Interviewer: What chemical problem does this site pose?

Designer: It asks for two things at once. The target, a DUF1330 domain-containing protein from Pseudomonadota, presents helices rich in charged residues, such as Arg20, Glu23 and Lys24, beside greasy aromatic rings, such as Phe27, Phe37 and Phe40. A binder has to answer the charges and also cover the rings. Every structure and binding effect we discuss is computed, so however plausible it looks, it remains a prediction and not a measurement.

Interviewer: Here are the sequences, with residues numbered sequentially along each chain.

Target: MSDKVYVIANFEISNSEEFRNYEKGFFGILKKHGGEFITFDDTPEKIEGEELKGRVAMWTFNSKNEFDSWYNDEEYQKLSKDHRHPNSVMHNLSVIKSLG

Starting antibody, VH and VL: VH: EVQLVESGPALVKPTQTLTLTCSFSGFDLSSLQFMASWIRQPPGKALEWLALIEDIFGKEYITYSSSLKTRLTISKDTSKSQVVLTMTNMDPVDTATYYCARVLYDTLDYSYILDLWGRGTLVTVSS VL: QPVLTQPPSASGTPGQRVTISCSGSSSIIGANAISWYQQVPGTAPKLLIYGNNRRPSGVPDRFSGSKSATSASLAISGLQSEDEADYYCAAWLSNDGNSLVFGGGTKLTVL

This is the structural model for those sequences.
Amino acid sequence: MSDKVYVIANFEISNSEEFRNYEKGFFGILKKHGGEFITFDDTPEKIEGEELKGRVAMWTFNSKNEFDSWYNDEEYQKLSKDHRHPNSVMHNLSVIKSLG
Amino acid sequence: EVQLVESGPALVKPTQTLTLTCSFSGFDLSSLQFMASWIRQPPGKALEWLALIEDIFGKEYITYSSSLKTRLTISKDTSKSQVVLTMTNMDPVDTATYYCARVLYDTLDYSYILDLWGRGTLVTVSS
Amino acid sequence: QPVLTQPPSASGTPGQRVTISCSGSSSIIGANAISWYQQVPGTAPKLLIYGNNRRPSGVPDRFSGSKSATSASLAISGLQSEDEADYYCAAWLSNDGNSLVFGGGTKLTVL
């Protein structure tokens, strides 16, 4: 197995104008920790199972350690507290192992 | 490495429309966070900001200098790796060096910075 | 009246410390992060200081910035002949139309 991990998030955006302030800062902090953005979809198509609600986004880190450094970064936590938490509802934020 | 190069006419007649192009190299304009700005500087005078374009997660946001907003249009052409500025009704007072710049967002202070500038292009407005 | 006011000129000799001021209202300087740009004659401006006091990679630590409620200051220690340039303070008014304002610029002469 590689050490690489994938991050999957599903969340609803309740105030898109204020959520933009989170979006503006997201990519720079991600890059600071070696993260790489993969994709997002605001209207995922349901094929089977429970419907995903709102945006699905995916990004990756070279290891769980880089994910932990990103998630626990004070700059990221401030950005998230100021602009993501008040303007969205998180349904799922998960870290997934990569196949080796 | 990222580089910015402005191009456009060196001479424009009064009342004509100026079109300037900022060509990016070493950066993908289809990035989920792309921001750029135009600034001008009349000969021997101070810098004057003109416009900001932001493309954040596929949505565009545009801001213009309030004094010039009726004369300015900024756009992004991702396929050509270009940002384009159009300025209508040119006048001799618009003679200036025009710069494009890359904009980054500083999350410590929630502010923008112009971290990389093109070399500038001189536009003279004269009959 | 300009939103950000700078002295039109400043001077110093090699090795000395020079400061360049940038004055404005507390709603502009106090409320917003200040950046500084260096423009060597005949060249494009270059980012020198951002976030009031932070240096981008490649800017020598002899350049420093500070801010109070109504004034920002750029300090250059160990002045060198290549520091002869125009210096502009700037502020993004992100809570007021998301616009950029520049100071009038200060021409620094190295004697």

Interviewer: Each variant is built on the best design so far, the parent. The first carries three VH mutations: Leu32Glu in CDR-H1, with Tyr105Asn and Leu108Ile in CDR-H3. What happens?

Designer: It ranks far lower, so the starting design stays the parent. There, VH Leu32 lies against target Phe37 and Phe40, Tyr105 against Lys24 and Gly25, and Leu108 against Glu75. For the variant, the model finds no binding arrangement it trusts. An acid facing two aromatic rings is a plausible culprit, but the three mutations can't be separated.

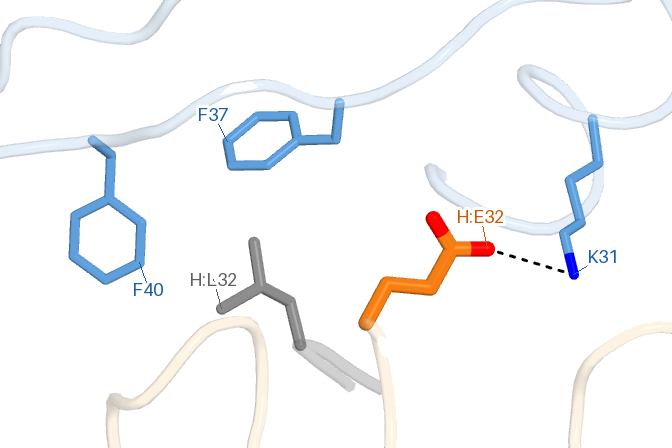
Close-up of VH Leu32Glu near target Phe37 and Phe40, with the old side chain gray, the new one orange and the target's residues blue. Dashes in these pictures mark polar contacts in a single prediction; the text follows the consensus of the predictions, so the two can differ.

Interviewer: Next is VH Gln33Val alone, also in CDR-H1.

Designer: This one comes out ahead in the prediction and becomes the parent. Gln33 hydrogen-bonds to the backbone of target Lys24 and touches Phe27. Val33 gives up that hydrogen bond but contacts both residues. My inference is that a nonpolar side chain suits the greasy surface of Phe27 better. Nearby, VH Glu54 adds a salt bridge with Lys24 to the one it has with Arg20, and Tyr61 gains a hydrogen bond to the backbone of Ser16.

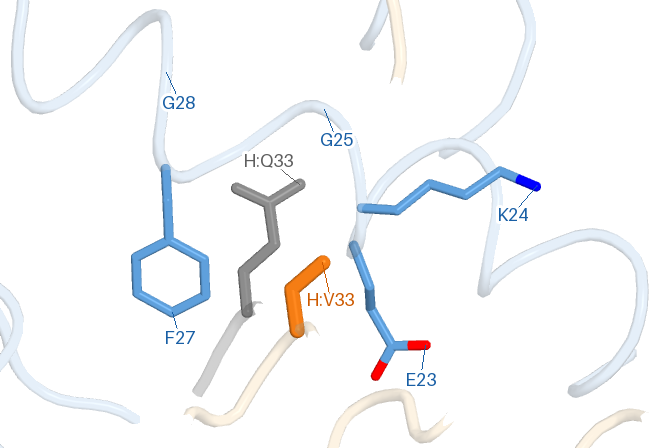
Close-up of VH Gln33Val near target Lys24 and Phe27.

Interviewer: What about VH Tyr105Gln, in CDR-H3?

Designer: The predicted effect is strongly negative, and the parent stays. Tyr105 covers target Lys24 and Gly25, while Gln105 reaches only Lys24. Neighbors suffer too: VH Thr107 loses Gly25 and Leu108 loses Glu75. Glutamine has no aromatic ring, which probably costs contact surface here.

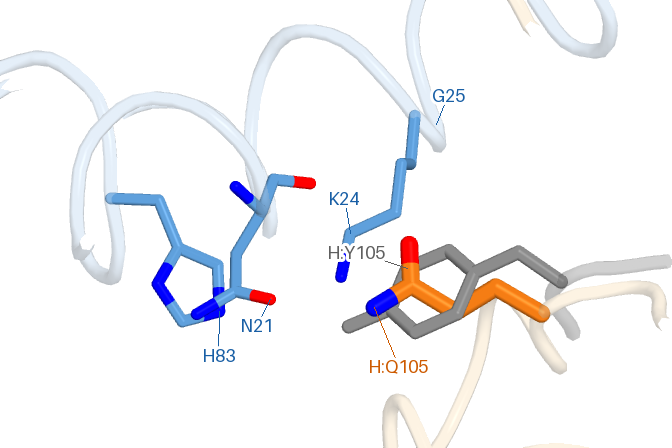
Close-up of VH Tyr105Gln near target Lys24 and Gly25.

Interviewer: And VH Ser30Ala, in CDR-H1?

Designer: It ranks level with the parent, which is kept. Neither serine nor alanine has a lasting contact with the target, so removing one small hydroxyl group probably matters little.

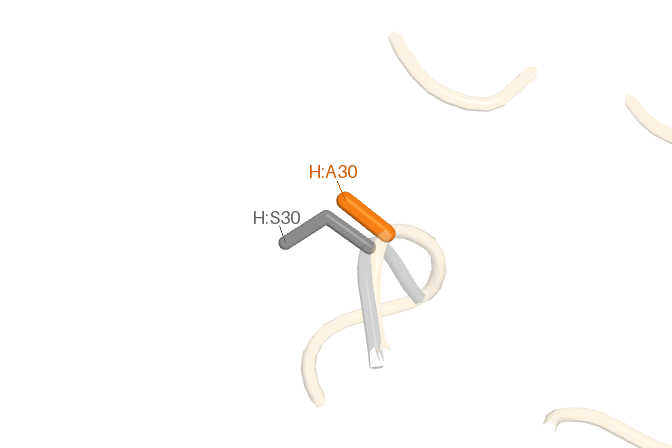
Close-up of VH Ser30Ala, with no target residue near enough to be drawn.

Interviewer: Now three VH mutations together: Phe57Ile and Tyr61Leu in CDR-H2, and Tyr110Thr in CDR-H3.

Designer: This variant is predicted to bind much more weakly, so the parent is unchanged. Phe57 spans target Glu23, Phe27, Phe37, Phe40 and Arg55; Ile57 loses Phe37 and Arg55. Tyr61 trades its hydrogen bond to the Ser16 backbone and its contact with Glu17 for a faint touch on Arg20. Tyr110 gives up hydrogen bonds to Lys78 and Asp82, leaving Thr110 only a marginal contact with Lys78 and His83. Losing three aromatic side chains, two with hydroxyls, likely hurts, but the individual shares are unknown.

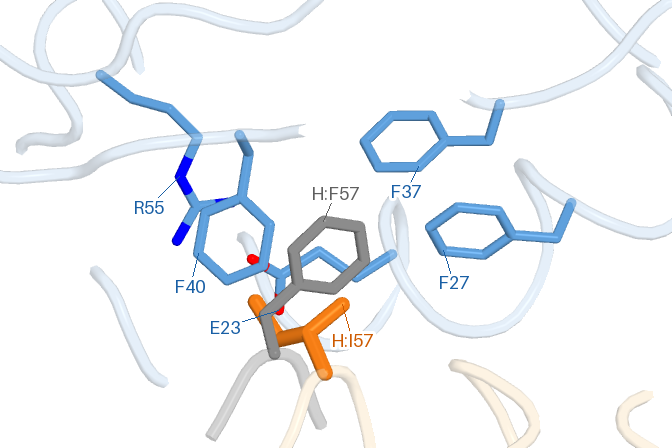
Close-up of VH Phe57Ile near target Glu23, Phe27, Phe37, Phe40 and Arg55.

Interviewer: The next variant joins VH Leu104Gly, in CDR-H3, with VL Pro56Ala in CDR-L2 and VL Ser99Thr in CDR-L3.

Designer: It is predicted to bind about as well as the parent, which stays. None of the three positions has a steady target contact before or after. VH Met35 and Ile56 do pick up target Lys24, yet the ranking hardly moves.

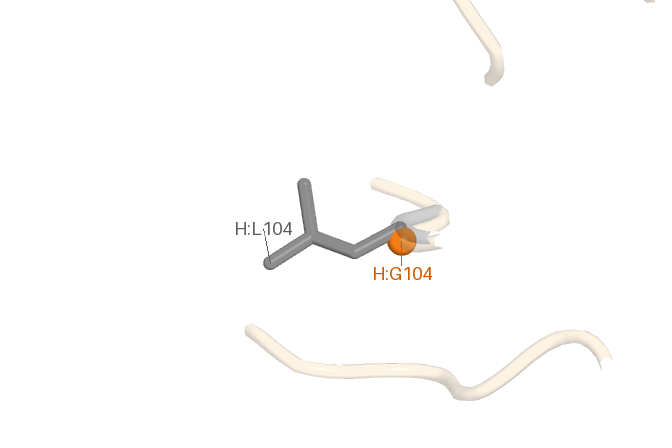
Close-up of VH Leu104Gly, with no target residue near enough to be drawn.

Interviewer: Then VH Val33Pro, Tyr105Gln and Leu108Ile, all in one variant.

Designer: It comes out far behind in the prediction, and the parent holds. Val33 touches target Lys24 and Phe27, Tyr105 touches Lys24 and Gly25, and Leu108 touches Glu75; the variant yields no dependable complex in which to compare them. Tyr105Gln is strongly negative by itself, so it may account for much of this. What Val33Pro and Leu108Ile add can't be told.

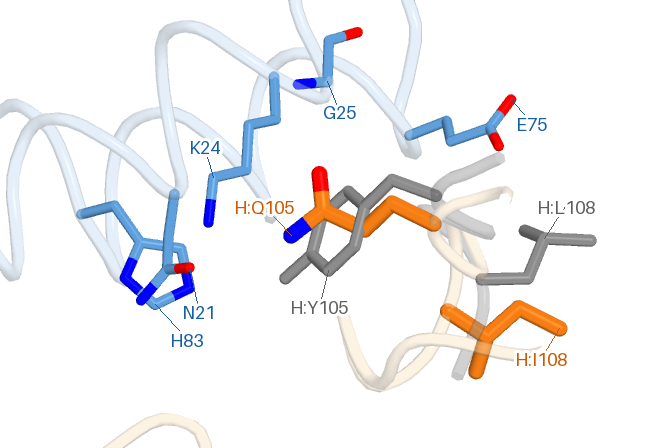
Close-up of VH Tyr105Gln and Leu108Ile near target Lys24, Gly25 and Glu75.

Interviewer: VH Leu104Gly also appears alone. How does it rank?

Designer: About even with the parent, so nothing is carried forward. Residue 104 has no steady contact as leucine or as glycine. Tyr105 loses target Gly25 while Met35 and Ile56 gain Lys24, but these shifts come with no clear change in rank.

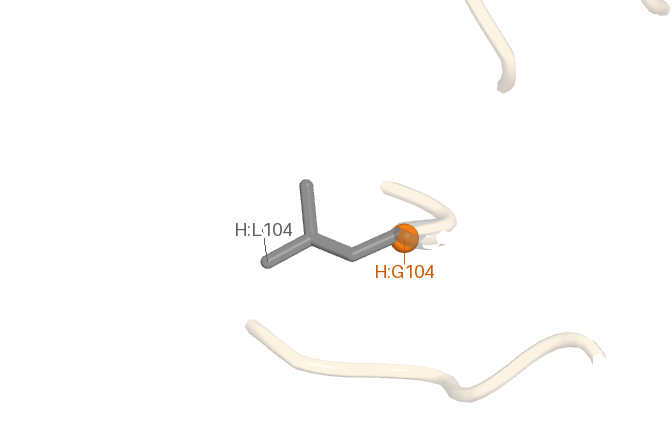
Close-up of VH Leu104Gly on its own, with no target residue near enough to be drawn.

Interviewer: The next three are all in VH: Met35Ser in CDR-H1, with Tyr105Leu and Leu108Asn in CDR-H3.

Designer: Together they are expected to hurt badly, and the parent remains. Met35 has only a light contact with target Lys24, and Ser35 has none. Leu105 keeps Lys24 but loses Gly25. Asn108 swaps the contact with Glu75 for a hydrogen bond from its own backbone to Lys78. Leucine is greasy but not aromatic, so greasiness alone may not replace Tyr105, though the grouping leaves that uncertain.

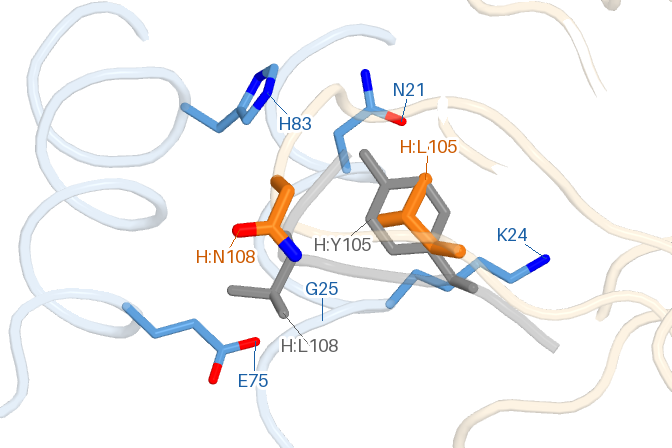
Close-up of VH Tyr105Leu and Leu108Asn near target Lys24, Gly25 and Glu75.

Interviewer: What does VH Leu32Pro do by itself?

Designer: It ranks lower, so the parent keeps its leucine. Leu32 touches target Phe27, Phe37 and Phe40; Pro32 misses Phe40. Tyr61 also loses its hydrogen bond to the Ser16 backbone and its contact with Glu17. The likely reason is reduced greasy cover over the phenylalanines.

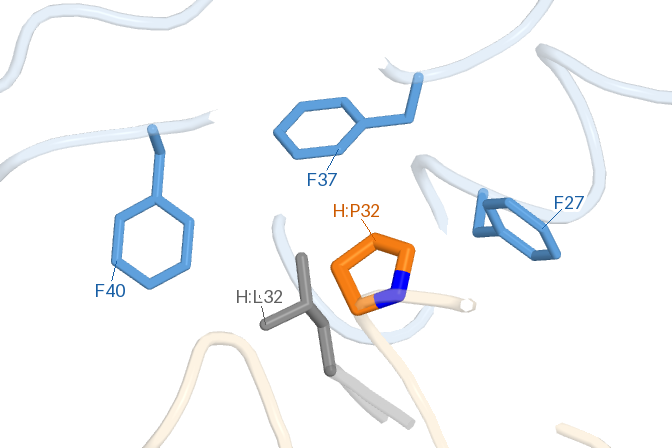
Close-up of VH Leu32Pro near target Phe27, Phe37 and Phe40.

Interviewer: And VL Pro56Ala alone, in CDR-L2?

Designer: There is no real change in predicted binding, and the parent stands. Residue 56 has no steady target contact in either form. VH Tyr105 loses Gly25 in this model, but the ranking doesn't register it.

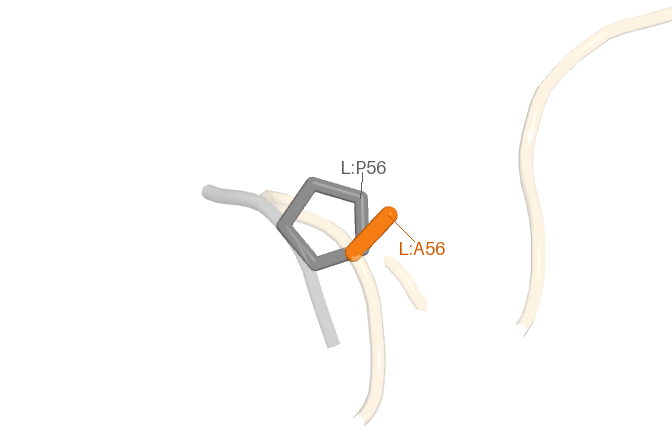
Close-up of VL Pro56Ala, with no target residue near enough to be drawn.

Interviewer: VH Tyr112Trp, in CDR-H3?

Designer: It ranks on a par with the parent, which stays. Tyr112 hydrogen-bonds to target Lys24 and lies against it, while Trp112 has no steady contact. Met35 and Ile56 take up Lys24 instead, which may compensate.

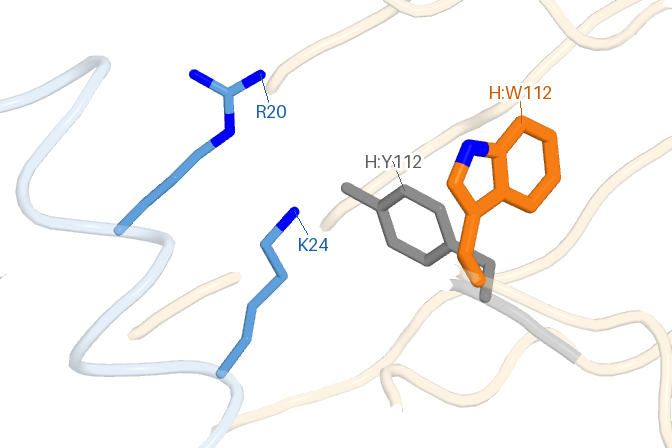
Close-up of VH Tyr112Trp near target Arg20 and Lys24.

Interviewer: Now VH Glu54Tyr and Tyr61Leu, both in CDR-H2, with Leu108Ile in CDR-H3.

Designer: The prediction puts this variant far behind, and the parent is retained. Glu54 forms salt bridges with target Arg20 and Lys24; Tyr54 makes no steady contact. Leu61 keeps Arg20 but loses the Ser16 hydrogen bond and Glu17, and Ile108 only grazes Glu75 and Lys78. Removing a negative charge that faces two positive ones is a reasonable explanation, but not an isolated one.

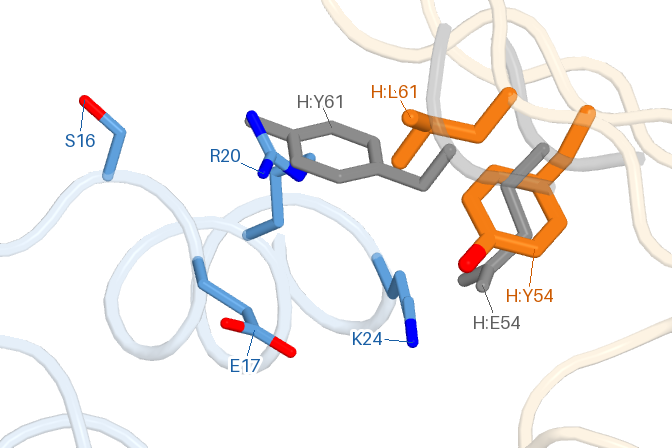
Close-up of VH Glu54Tyr and Tyr61Leu near target Ser16, Glu17, Arg20 and Lys24.

Interviewer: VH Ser30Ala and Leu32Pro, in CDR-H1, come next, along with Leu104Thr in CDR-H3.

Designer: This variant is predicted to bind more weakly, so the parent carries on. Residues 30 and 104 lack steady contacts throughout, while Pro32 again misses target Phe40. Since Leu32Pro alone ranks lower and Ser30Ala alone is neutral, the proline is the likelier cause.

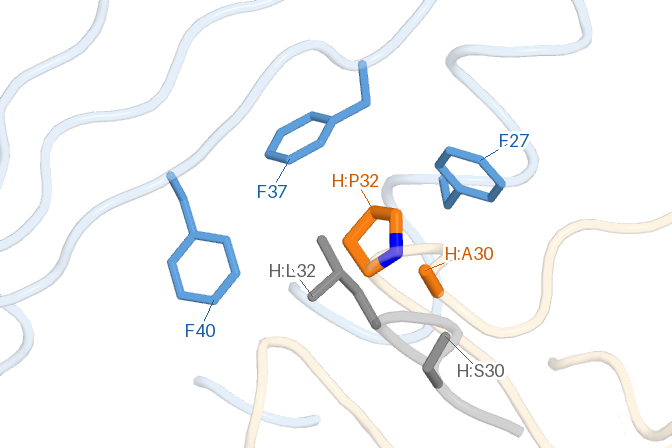
Close-up of VH Leu32Pro and Ser30Ala near target Phe27, Phe37 and Phe40.

Interviewer: Would an aromatic ring do better there, as in VH Leu32Phe?

Designer: The predicted effect is negative, and leucine stays in the parent. Phe32 still touches target Phe27, Phe37 and Phe40, but Tyr61 loses the Ser16 backbone and Glu17, and Tyr110 loses a hydrogen bond to the Lys78 backbone. Perhaps the bulkier ring disturbs its surroundings.

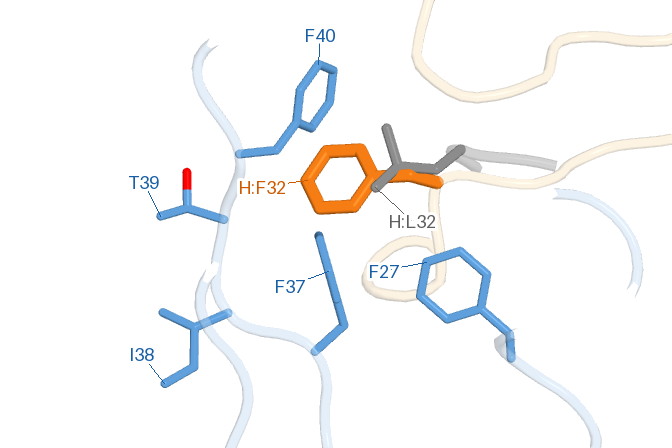
Close-up of VH Leu32Phe near target Phe27, Phe37 and Phe40.

Interviewer: And VH Leu29Ile in CDR-H1 and Tyr112Asn in CDR-H3, together with VL Asn95Ser in CDR-L3?

Designer: This combination ranks higher and becomes the new parent. Asn112 keeps only a slight contact with target Lys24, while residue 29 and VL residue 95 have no steady contact in either form. Met35 and Ile56 gain Lys24, but they do so in neutral and losing variants too, so the contacts don't explain the gain. No single mutation can claim it.

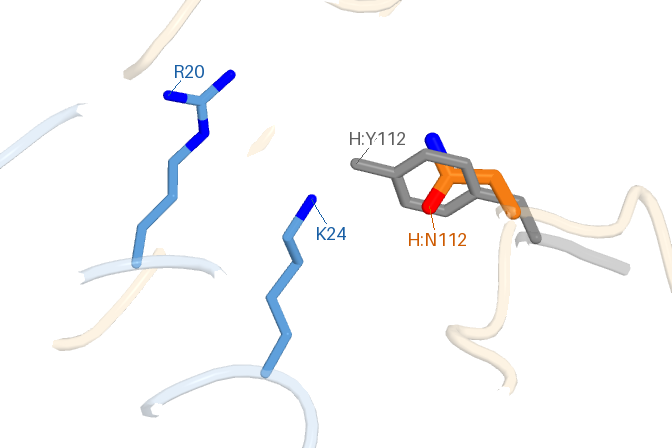
Close-up of VH Tyr112Asn near target Arg20 and Lys24.

Interviewer: So which design finishes best?

Designer: That last one. It differs from the start by VH Leu29Ile, Gln33Val and Tyr112Asn and VL Asn95Ser. It is predicted to bind far more tightly than the start, with a confidently modelled interface.

Final antibody, VH and VL: VH: EVQLVESGPALVKPTQTLTLTCSFSGFDISSLVFMASWIRQPPGKALEWLALIEDIFGKEYITYSSSLKTRLTISKDTSKSQVVLTMTNMDPVDTATYYCARVLYDTLDYSNILDLWGRGTLVTVSS VL: QPVLTQPPSASGTPGQRVTISCSGSSSIIGANAISWYQQVPGTAPKLLIYGNNRRPSGVPDRFSGSKSATSASLAISGLQSEDEADYYCAAWLSSDGNSLVFGGGTKLTVL

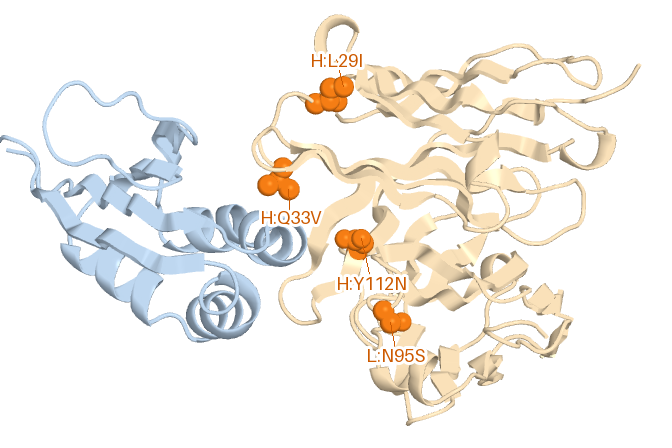
The whole final complex, with the target pale blue, the binder pale orange and the side chains that differ from the start shown as orange spheres.

Interviewer: What does this target want from a binder?

Designer: The predictions favor a VH-led interface; VL makes no listed contact. At VH 32, they favor leucine over the phenylalanines: proline and phenylalanine each rank lower alone, and glutamate appears only in a failing group. At 33, valine beats glutamine, so a small nonpolar side chain looks right. At 105, keep tyrosine: glutamine alone is strongly negative, while asparagine and leucine fail only in company.

Other advice is more tentative. Keep an acid at 54 to face target Arg20 and Lys24, and aromatic side chains at 57, 61 and 110, because replacements there lose contacts, though they were only tried in groups. Leucine at 108 is a cautious default for the same reason. Thr107, which hydrogen-bonds to target Glu75, is untested. Position 112 looks tolerant: tryptophan is neutral, and asparagine sits in a winning group. Residues 30 and 104 in VH and 56 in VL offer little leverage. Above all, avoid stripping greasy cover from the phenylalanines or the negative charge from beside Arg20 and Lys24, and don't treat one new contact as proof of better binding.